# Redesigning a nanobody against a Plakobranchidae reverse transcriptase

Target, reverse transcriptase from Plakobranchidae: MPSVVQTVASNKAIAGTLLQQHEGTLHPCFYASRILKDRERNYAIIELEMLAIIFALDKFSKYLLMKPFLIQTDHAPLSFLKENKSKNARLTRWALAIQQHSFSVQHIKGSNNILSDTLSRMT

Starting nanobody, numbered sequentially along its chain: QVQLVESGGGSVQAGGSLRLSCAASGSTSDIKVMGWFRQAPGKEREGVAALDRRTGSTYYADSVKGRFTVSLDNAKNTVYLQMNSLKPEDTALYYCAARDLRYDNGLYADEYDYWGQGTQVTVSA

Every structure and effect described here came from computational predictions of the interface, not from measurement.

1. Introducing D110T into the binder left its predicted affinity about unchanged. In the binder's CDR3 loop, D110 had formed salt bridges with target R90 and R93 and a backbone hydrogen bond to target R39. Neutral threonine kept only the hydrogen bond, suggesting that those bridges added little. The starting design remained the reference, the best design so far.

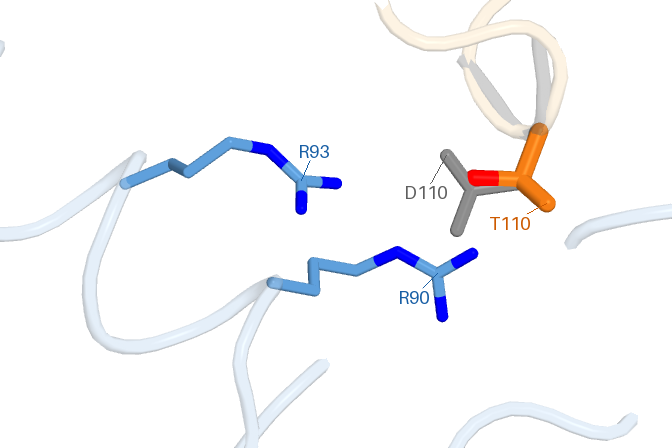
D110T beside target R90 and R93, with the old side chain in gray, the new one in orange and target residues in blue. These views use one predicted model apiece and draw its polar contacts as dashes; the text counts only contacts that most of the models share.

2. Against the reference, Y112K lost on predicted binding. This CDR3 tyrosine had only grazed target R39, yet the mutant could not be placed reliably on the target. A positive lysine may have been unwelcome so close to an arginine.

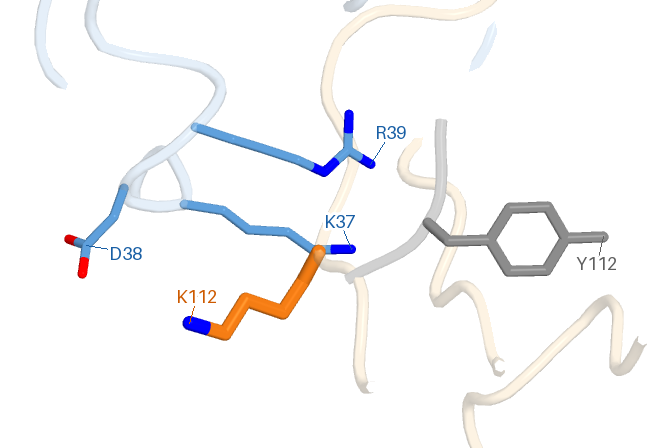
Y112K laid onto the earlier design's pose, with target K37, D38 and R39.

3. Within the binder, D110I and D113S together decreased the expected affinity. D110 had paired with target R90 and R93, while D113, also in CDR3, had formed salt bridges with target K37 and R39. The mutant's own contacts were uncertain, but removing two acids probably left a poorer match for this basic surface.

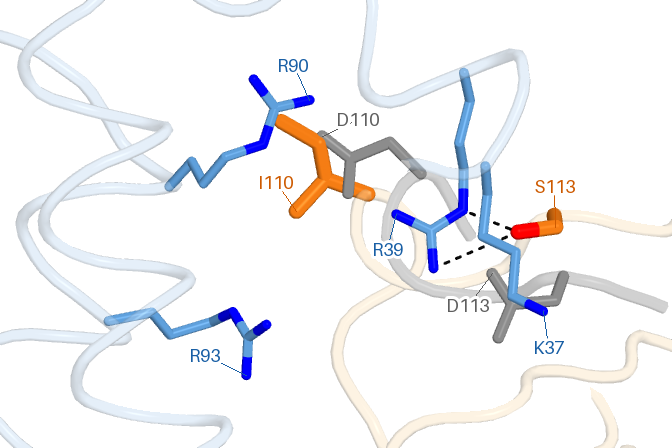
D110I and D113S with target K37, R39, R90 and R93.

4. The modelled interface for Y108N, Y112R and D113N was worse than that of the reference. These CDR3 substitutions removed a ring that had rested against target R93, put a positive charge near target R39, and neutralized the partner of target K37 and R39. No dependable binding arrangement emerged, and any of the three could have contributed.

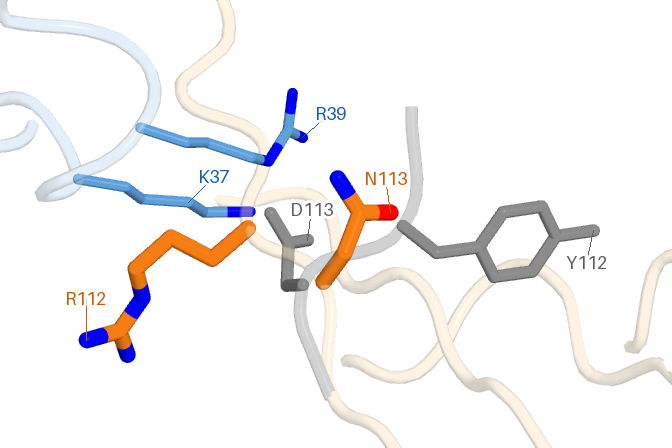
D113N and Y112R laid onto the earlier design's pose, with target K37 and R39.

5. Introducing Y103L and D110W lowered the binder's predicted affinity. Y103, in CDR3, had packed against target I54, L57 and D58, with hydrogen bonds to the target's H101 and L57 backbone. Leucine could not supply the tyrosine hydroxyl, and bulky tryptophan could not replace D110's salt bridges. With the mutant's position unresolved, neither substitution could be singled out.

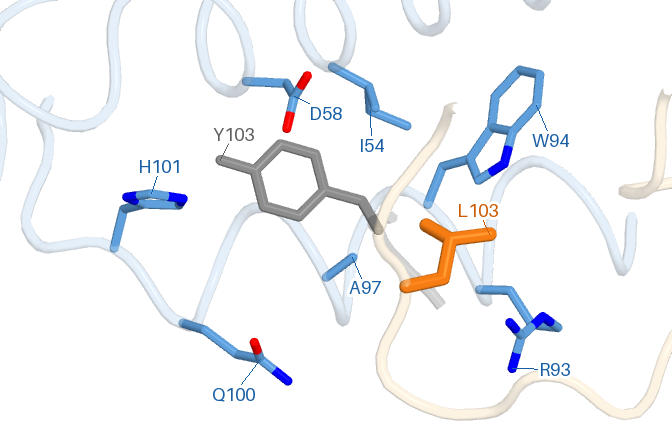
Y103L among target residues including I54, D58, W94 and H101.

6. Against the reference, Y103L with Y112E won on predicted binding by a wide margin. L103 gave up the tyrosine's contacts and settled against target W94, a suitable partner for a hydrophobic side chain. E112 only brushed target R39, although its negative charge may have suited the basic surroundings. Binder D110 also gained a backbone hydrogen bond to target R90, and binder E111 packed against target R93, while binder D113 came close to the like charge of target E40. Both substitutions entered the new reference, their separate contributions unknown.

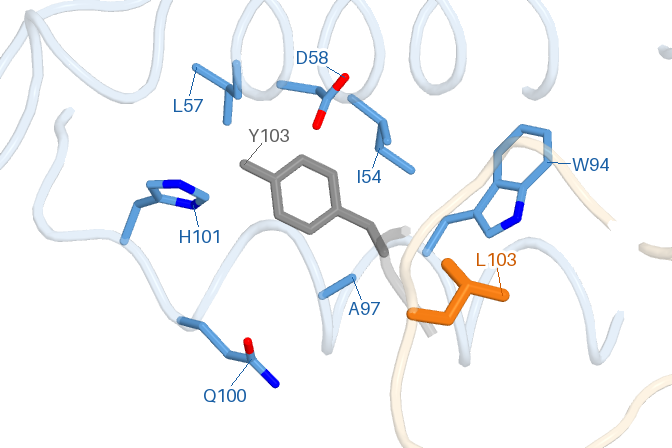
Y103L with target residues including I54, L57, D58, W94 and H101.

7. Within the binder, Y114H made little difference to the computed affinity. The tyrosine, at the end of CDR3, had made only glancing contact with target K37, and histidine found no lasting partner. There was apparently little to lose here, and the substitution was not kept.

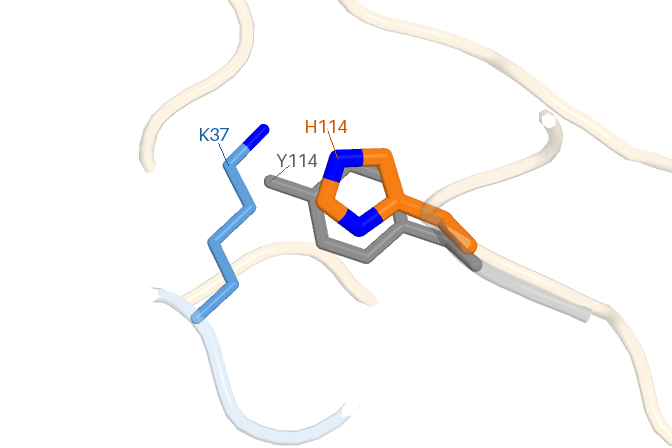
Y114H beside target K37.

8. The predicted interface for D110Q was about as good as that of the reference. Glutamine traded the aspartate's salt bridges and backbone hydrogen bonds for faint contacts with target R39, Y43, R90 and R93. Packing shifted elsewhere: binder L101 moved from target W94 to D58, binder L103 reached target I54, and binder D104 replaced E111 against target R93. These gains may have offset the losses. The reference kept D110.

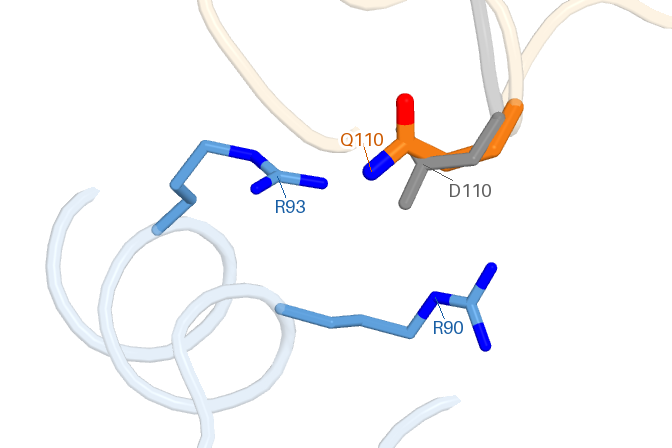
D110Q beside target R90 and R93.

9. Introducing Y108D sharply decreased the expected affinity. The tyrosine had lain against target R93, and without it the binder had no well-defined placement. An aspartate might look like a natural partner for arginine, but the result suggested that the ring's reach and broad surface mattered more than an extra charge.

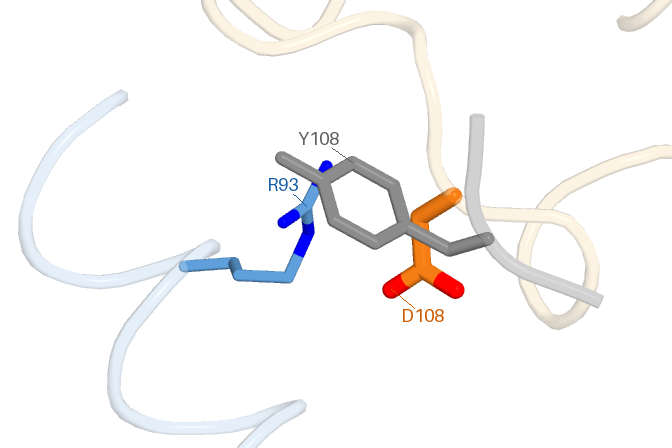
Y108D beside target R93.

10. Against the reference, D100L with L101W lost heavily on predicted binding. In CDR3, D100 had packed against target K37 and formed a salt bridge with it, while L101 had leaned on target W94. The mutant's contacts could not be established. Losing the charge pair, crowding the interface with tryptophan, or both could explain the drop.

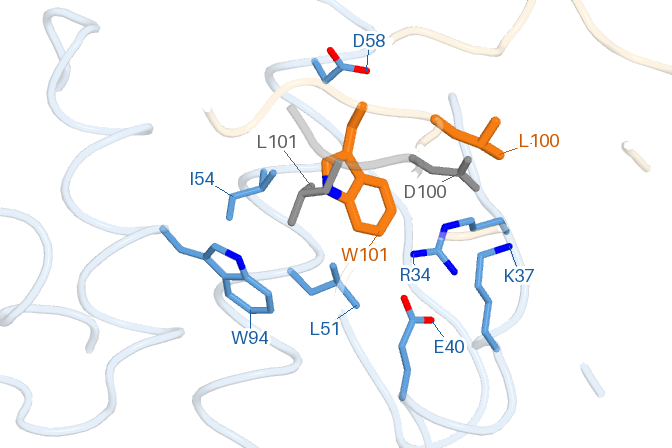
L101W and D100L with target residues including K37, I54, D58 and W94.

11. Within the binder, L103D greatly reduced the modelled affinity. Leucine had packed against target W94, whereas the aspartate mutant gave no trustworthy arrangement. Burying a charge against a nonpolar surface is costly, so this single substitution pointed to a need for hydrophobic contact at binder position 103.

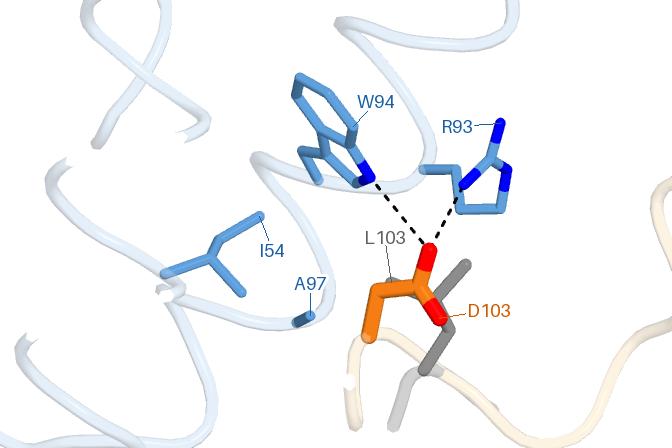
L103D with target I54, R93, W94 and A97.

12. The computed interface for K32R, R102M and D110E was better than that of the reference. In CDR1, R32 preserved the salt bridge with target D58. In CDR3, M102 gave up the arginine's bridge to that same residue and lightly touched target I54 and A97. E110 retained the bridges to target R90 and R93, without the backbone hydrogen bonds. Meanwhile, binder R54 in CDR2 gained a salt bridge with target D58 and a hydrogen bond to target S61, perhaps taking over from R102. Binder L101 shifted from target W94 to F55, and binder E111 stopped packing against target R93. All three substitutions were carried forward, with none individually shown to be responsible.

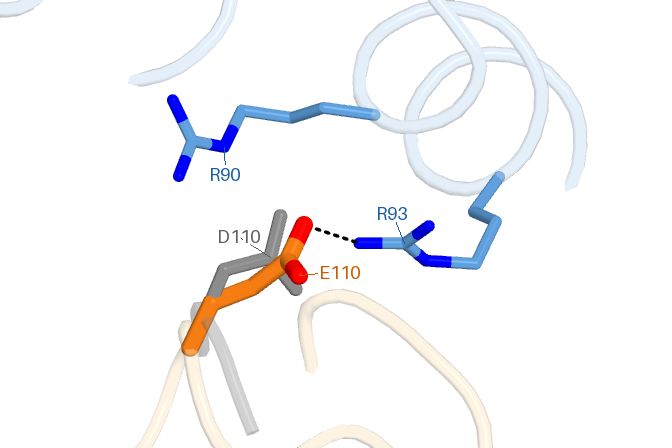
D110E beside target R90 and R93.

13. Introducing R54G, L103I and D113N caused a large fall in predicted affinity. Glycine removed the side chain that had engaged target D58 and S61, isoleucine changed the shape facing target I54 and W94, and asparagine removed the charge paired with target K37 and R39. With three regions disturbed and no reliable model of the complex, the cause could not be narrowed down.

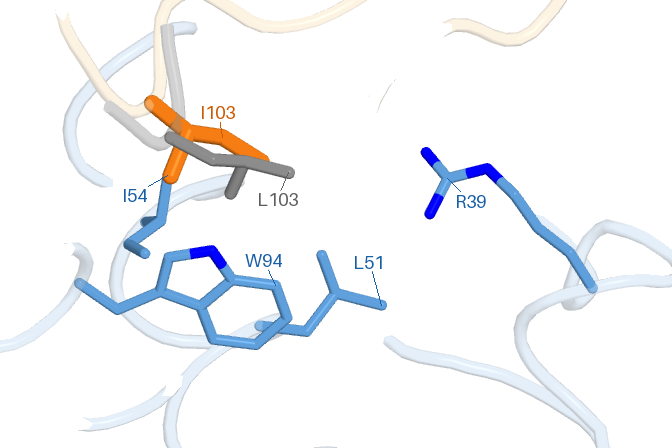
L103I with target R39, L51, I54 and W94.

14. Against the reference, V33A came out ahead on predicted binding. Neither valine nor alanine at this CDR1 position made a persistent contact with the target, so direct contacts did not explain the gain. The smaller side chain might have changed how the binder's loops settled. This mutant became the reference.

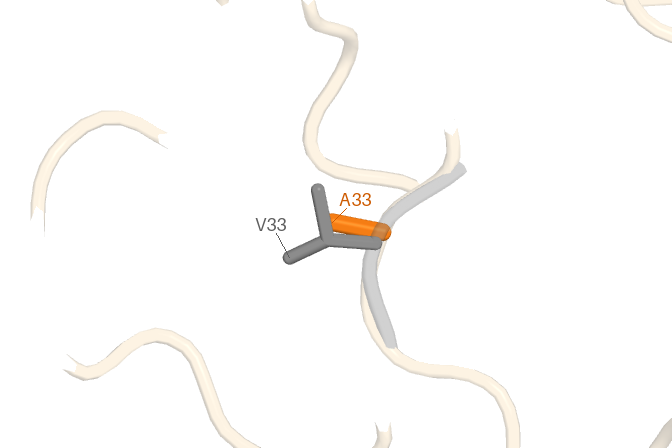
V33A in the binder, with no target residue close enough to be drawn.

15. Within the binder, D104V, E111I and E112D strongly decreased the expected affinity. D104 had both packed and paired with target R93. E111 had been a hub of CDR3, forming salt bridges with target R39, R90 and R93, hydrogen bonding to target R39 and W94, and packing against that tryptophan. E112 had merely skimmed target R39. The new contacts were uncertain, but replacing two well-connected acids with hydrophobic residues was a plausible cause.

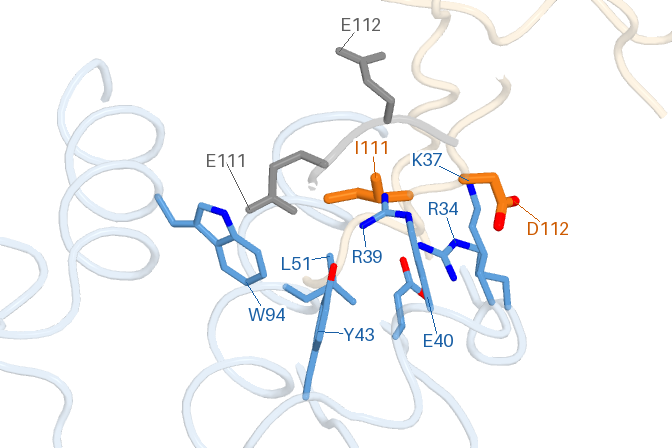
E111I and E112D laid onto the earlier design's pose, with target residues including R39, Y43 and W94.

16. The modelled interface for D104Q, Y108W and E110Q was far worse than that of the reference. All three original residues had contacted target R93, and the mutant could not be positioned with confidence. Glutamine had been tolerated at binder position 110 in an earlier background, so suspicion fell more on the lost D104 charge, the larger ring, or the combined disruption around target R93.

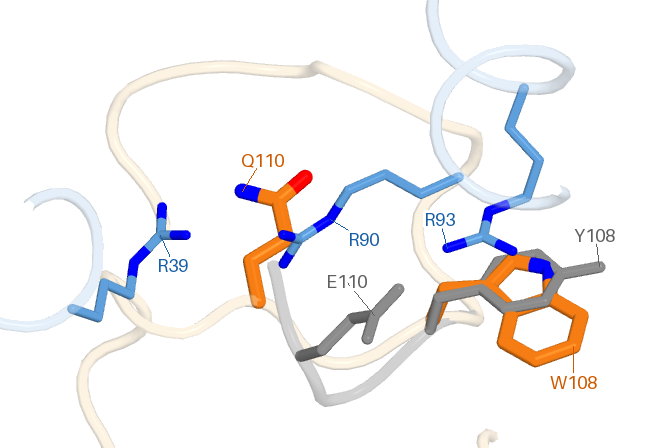
E110Q and Y108W laid onto the earlier design's pose, with target R39, R90 and R93.

17. Introducing L103F and E112Y greatly lowered the predicted affinity. L103 by now nestled against target L51, I54 and W94, and phenylalanine kept only the last two. The restored Y112 grazed target R39 as glutamate had, but lacked its charge. Binder D100 gained a salt bridge with target R34, while binder E110 lost its bridge to target R90 and binder E111 its hydrogen bond to target W94. Poorer fit, weaker charge attraction or both may have been responsible.

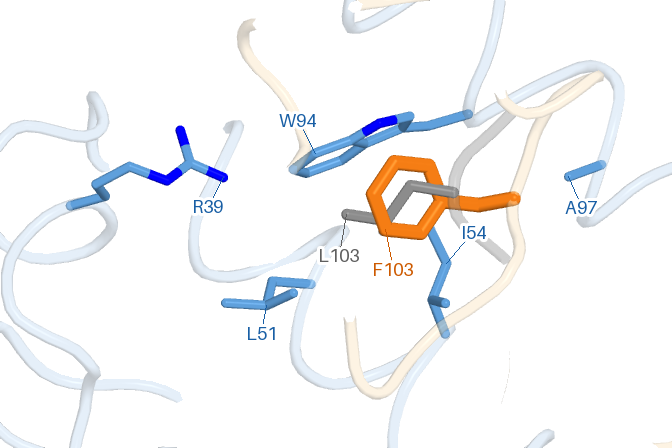
L103F with target R39, L51, I54, W94 and A97.

18. Against the reference, L103G fell far behind on predicted binding. Glycine had no side chain to fill the space between target L51, I54 and W94, and the binder's placement became uncertain. As with aspartate at this position, the loss of hydrophobic packing was the likely reason.

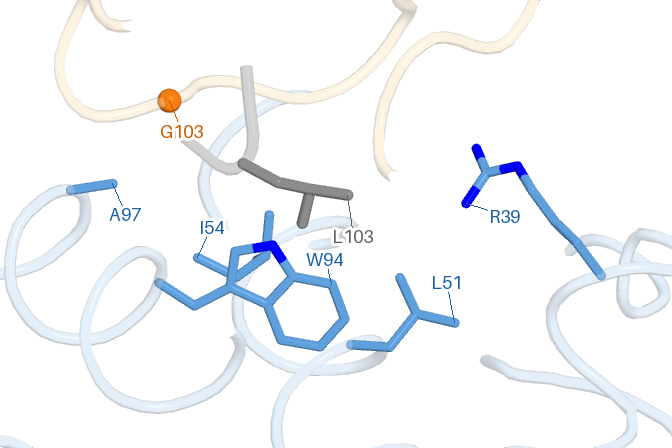
L103G with target R39, L51, I54, W94 and A97.

The best design overall was mutant 14, carrying K32R, V33A, R102M, Y103L, D110E and Y112E. Its interface was modelled with confidence, and its predicted binding was far better than that of the starting nanobody.

Final sequence: QVQLVESGGGSVQAGGSLRLSCAASGSTSDIRAMGWFRQAPGKEREGVAALDRRTGSTYYADSVKGRFTVSLDNAKNTVYLQMNSLKPEDTALYYCAARDLMLDNGLYAEEEDYWGQGTQVTVSA

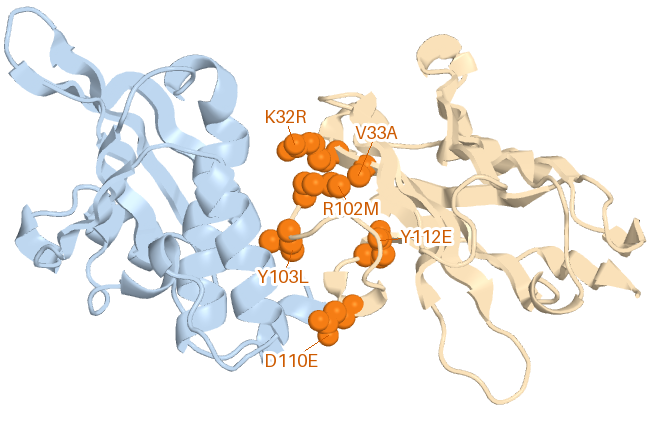
The whole final complex, with the target in pale blue, the binder in pale orange and side chains that differ from the start as orange spheres.

The predictions favored a binder that met this target's basic surface with an acidic CDR3. Binder D100 and D113 paired with target K37, D113 and E111 with target R39, and D104, E110 and E111 with one or both of target R90 and R93. Position 110 was forgiving, accepting threonine or glutamine in earlier backgrounds. Every mutant that removed one of the other acids fared worse, although each also carried further substitutions. At the target's acidic D58 the charge preference was reversed, with binder R32 and R54 supplying the partners.

The predictions also favored well-fitted packing: leucine at binder position 103 against target L51, I54 and W94, leucine at 101 against target F55 and D58, and tyrosine at 108 against target R93. Alanine at binder position 33 helped without a steady contact, while M102 and E112 arrived only as parts of successful combinations. The clearest things to avoid were aspartate or glycine at 103, aspartate at 108 and a positive charge at 112. Larger aromatic side chains at 101, 103 or 108 also deserved caution, since each appeared only in a combination predicted to bind far worse.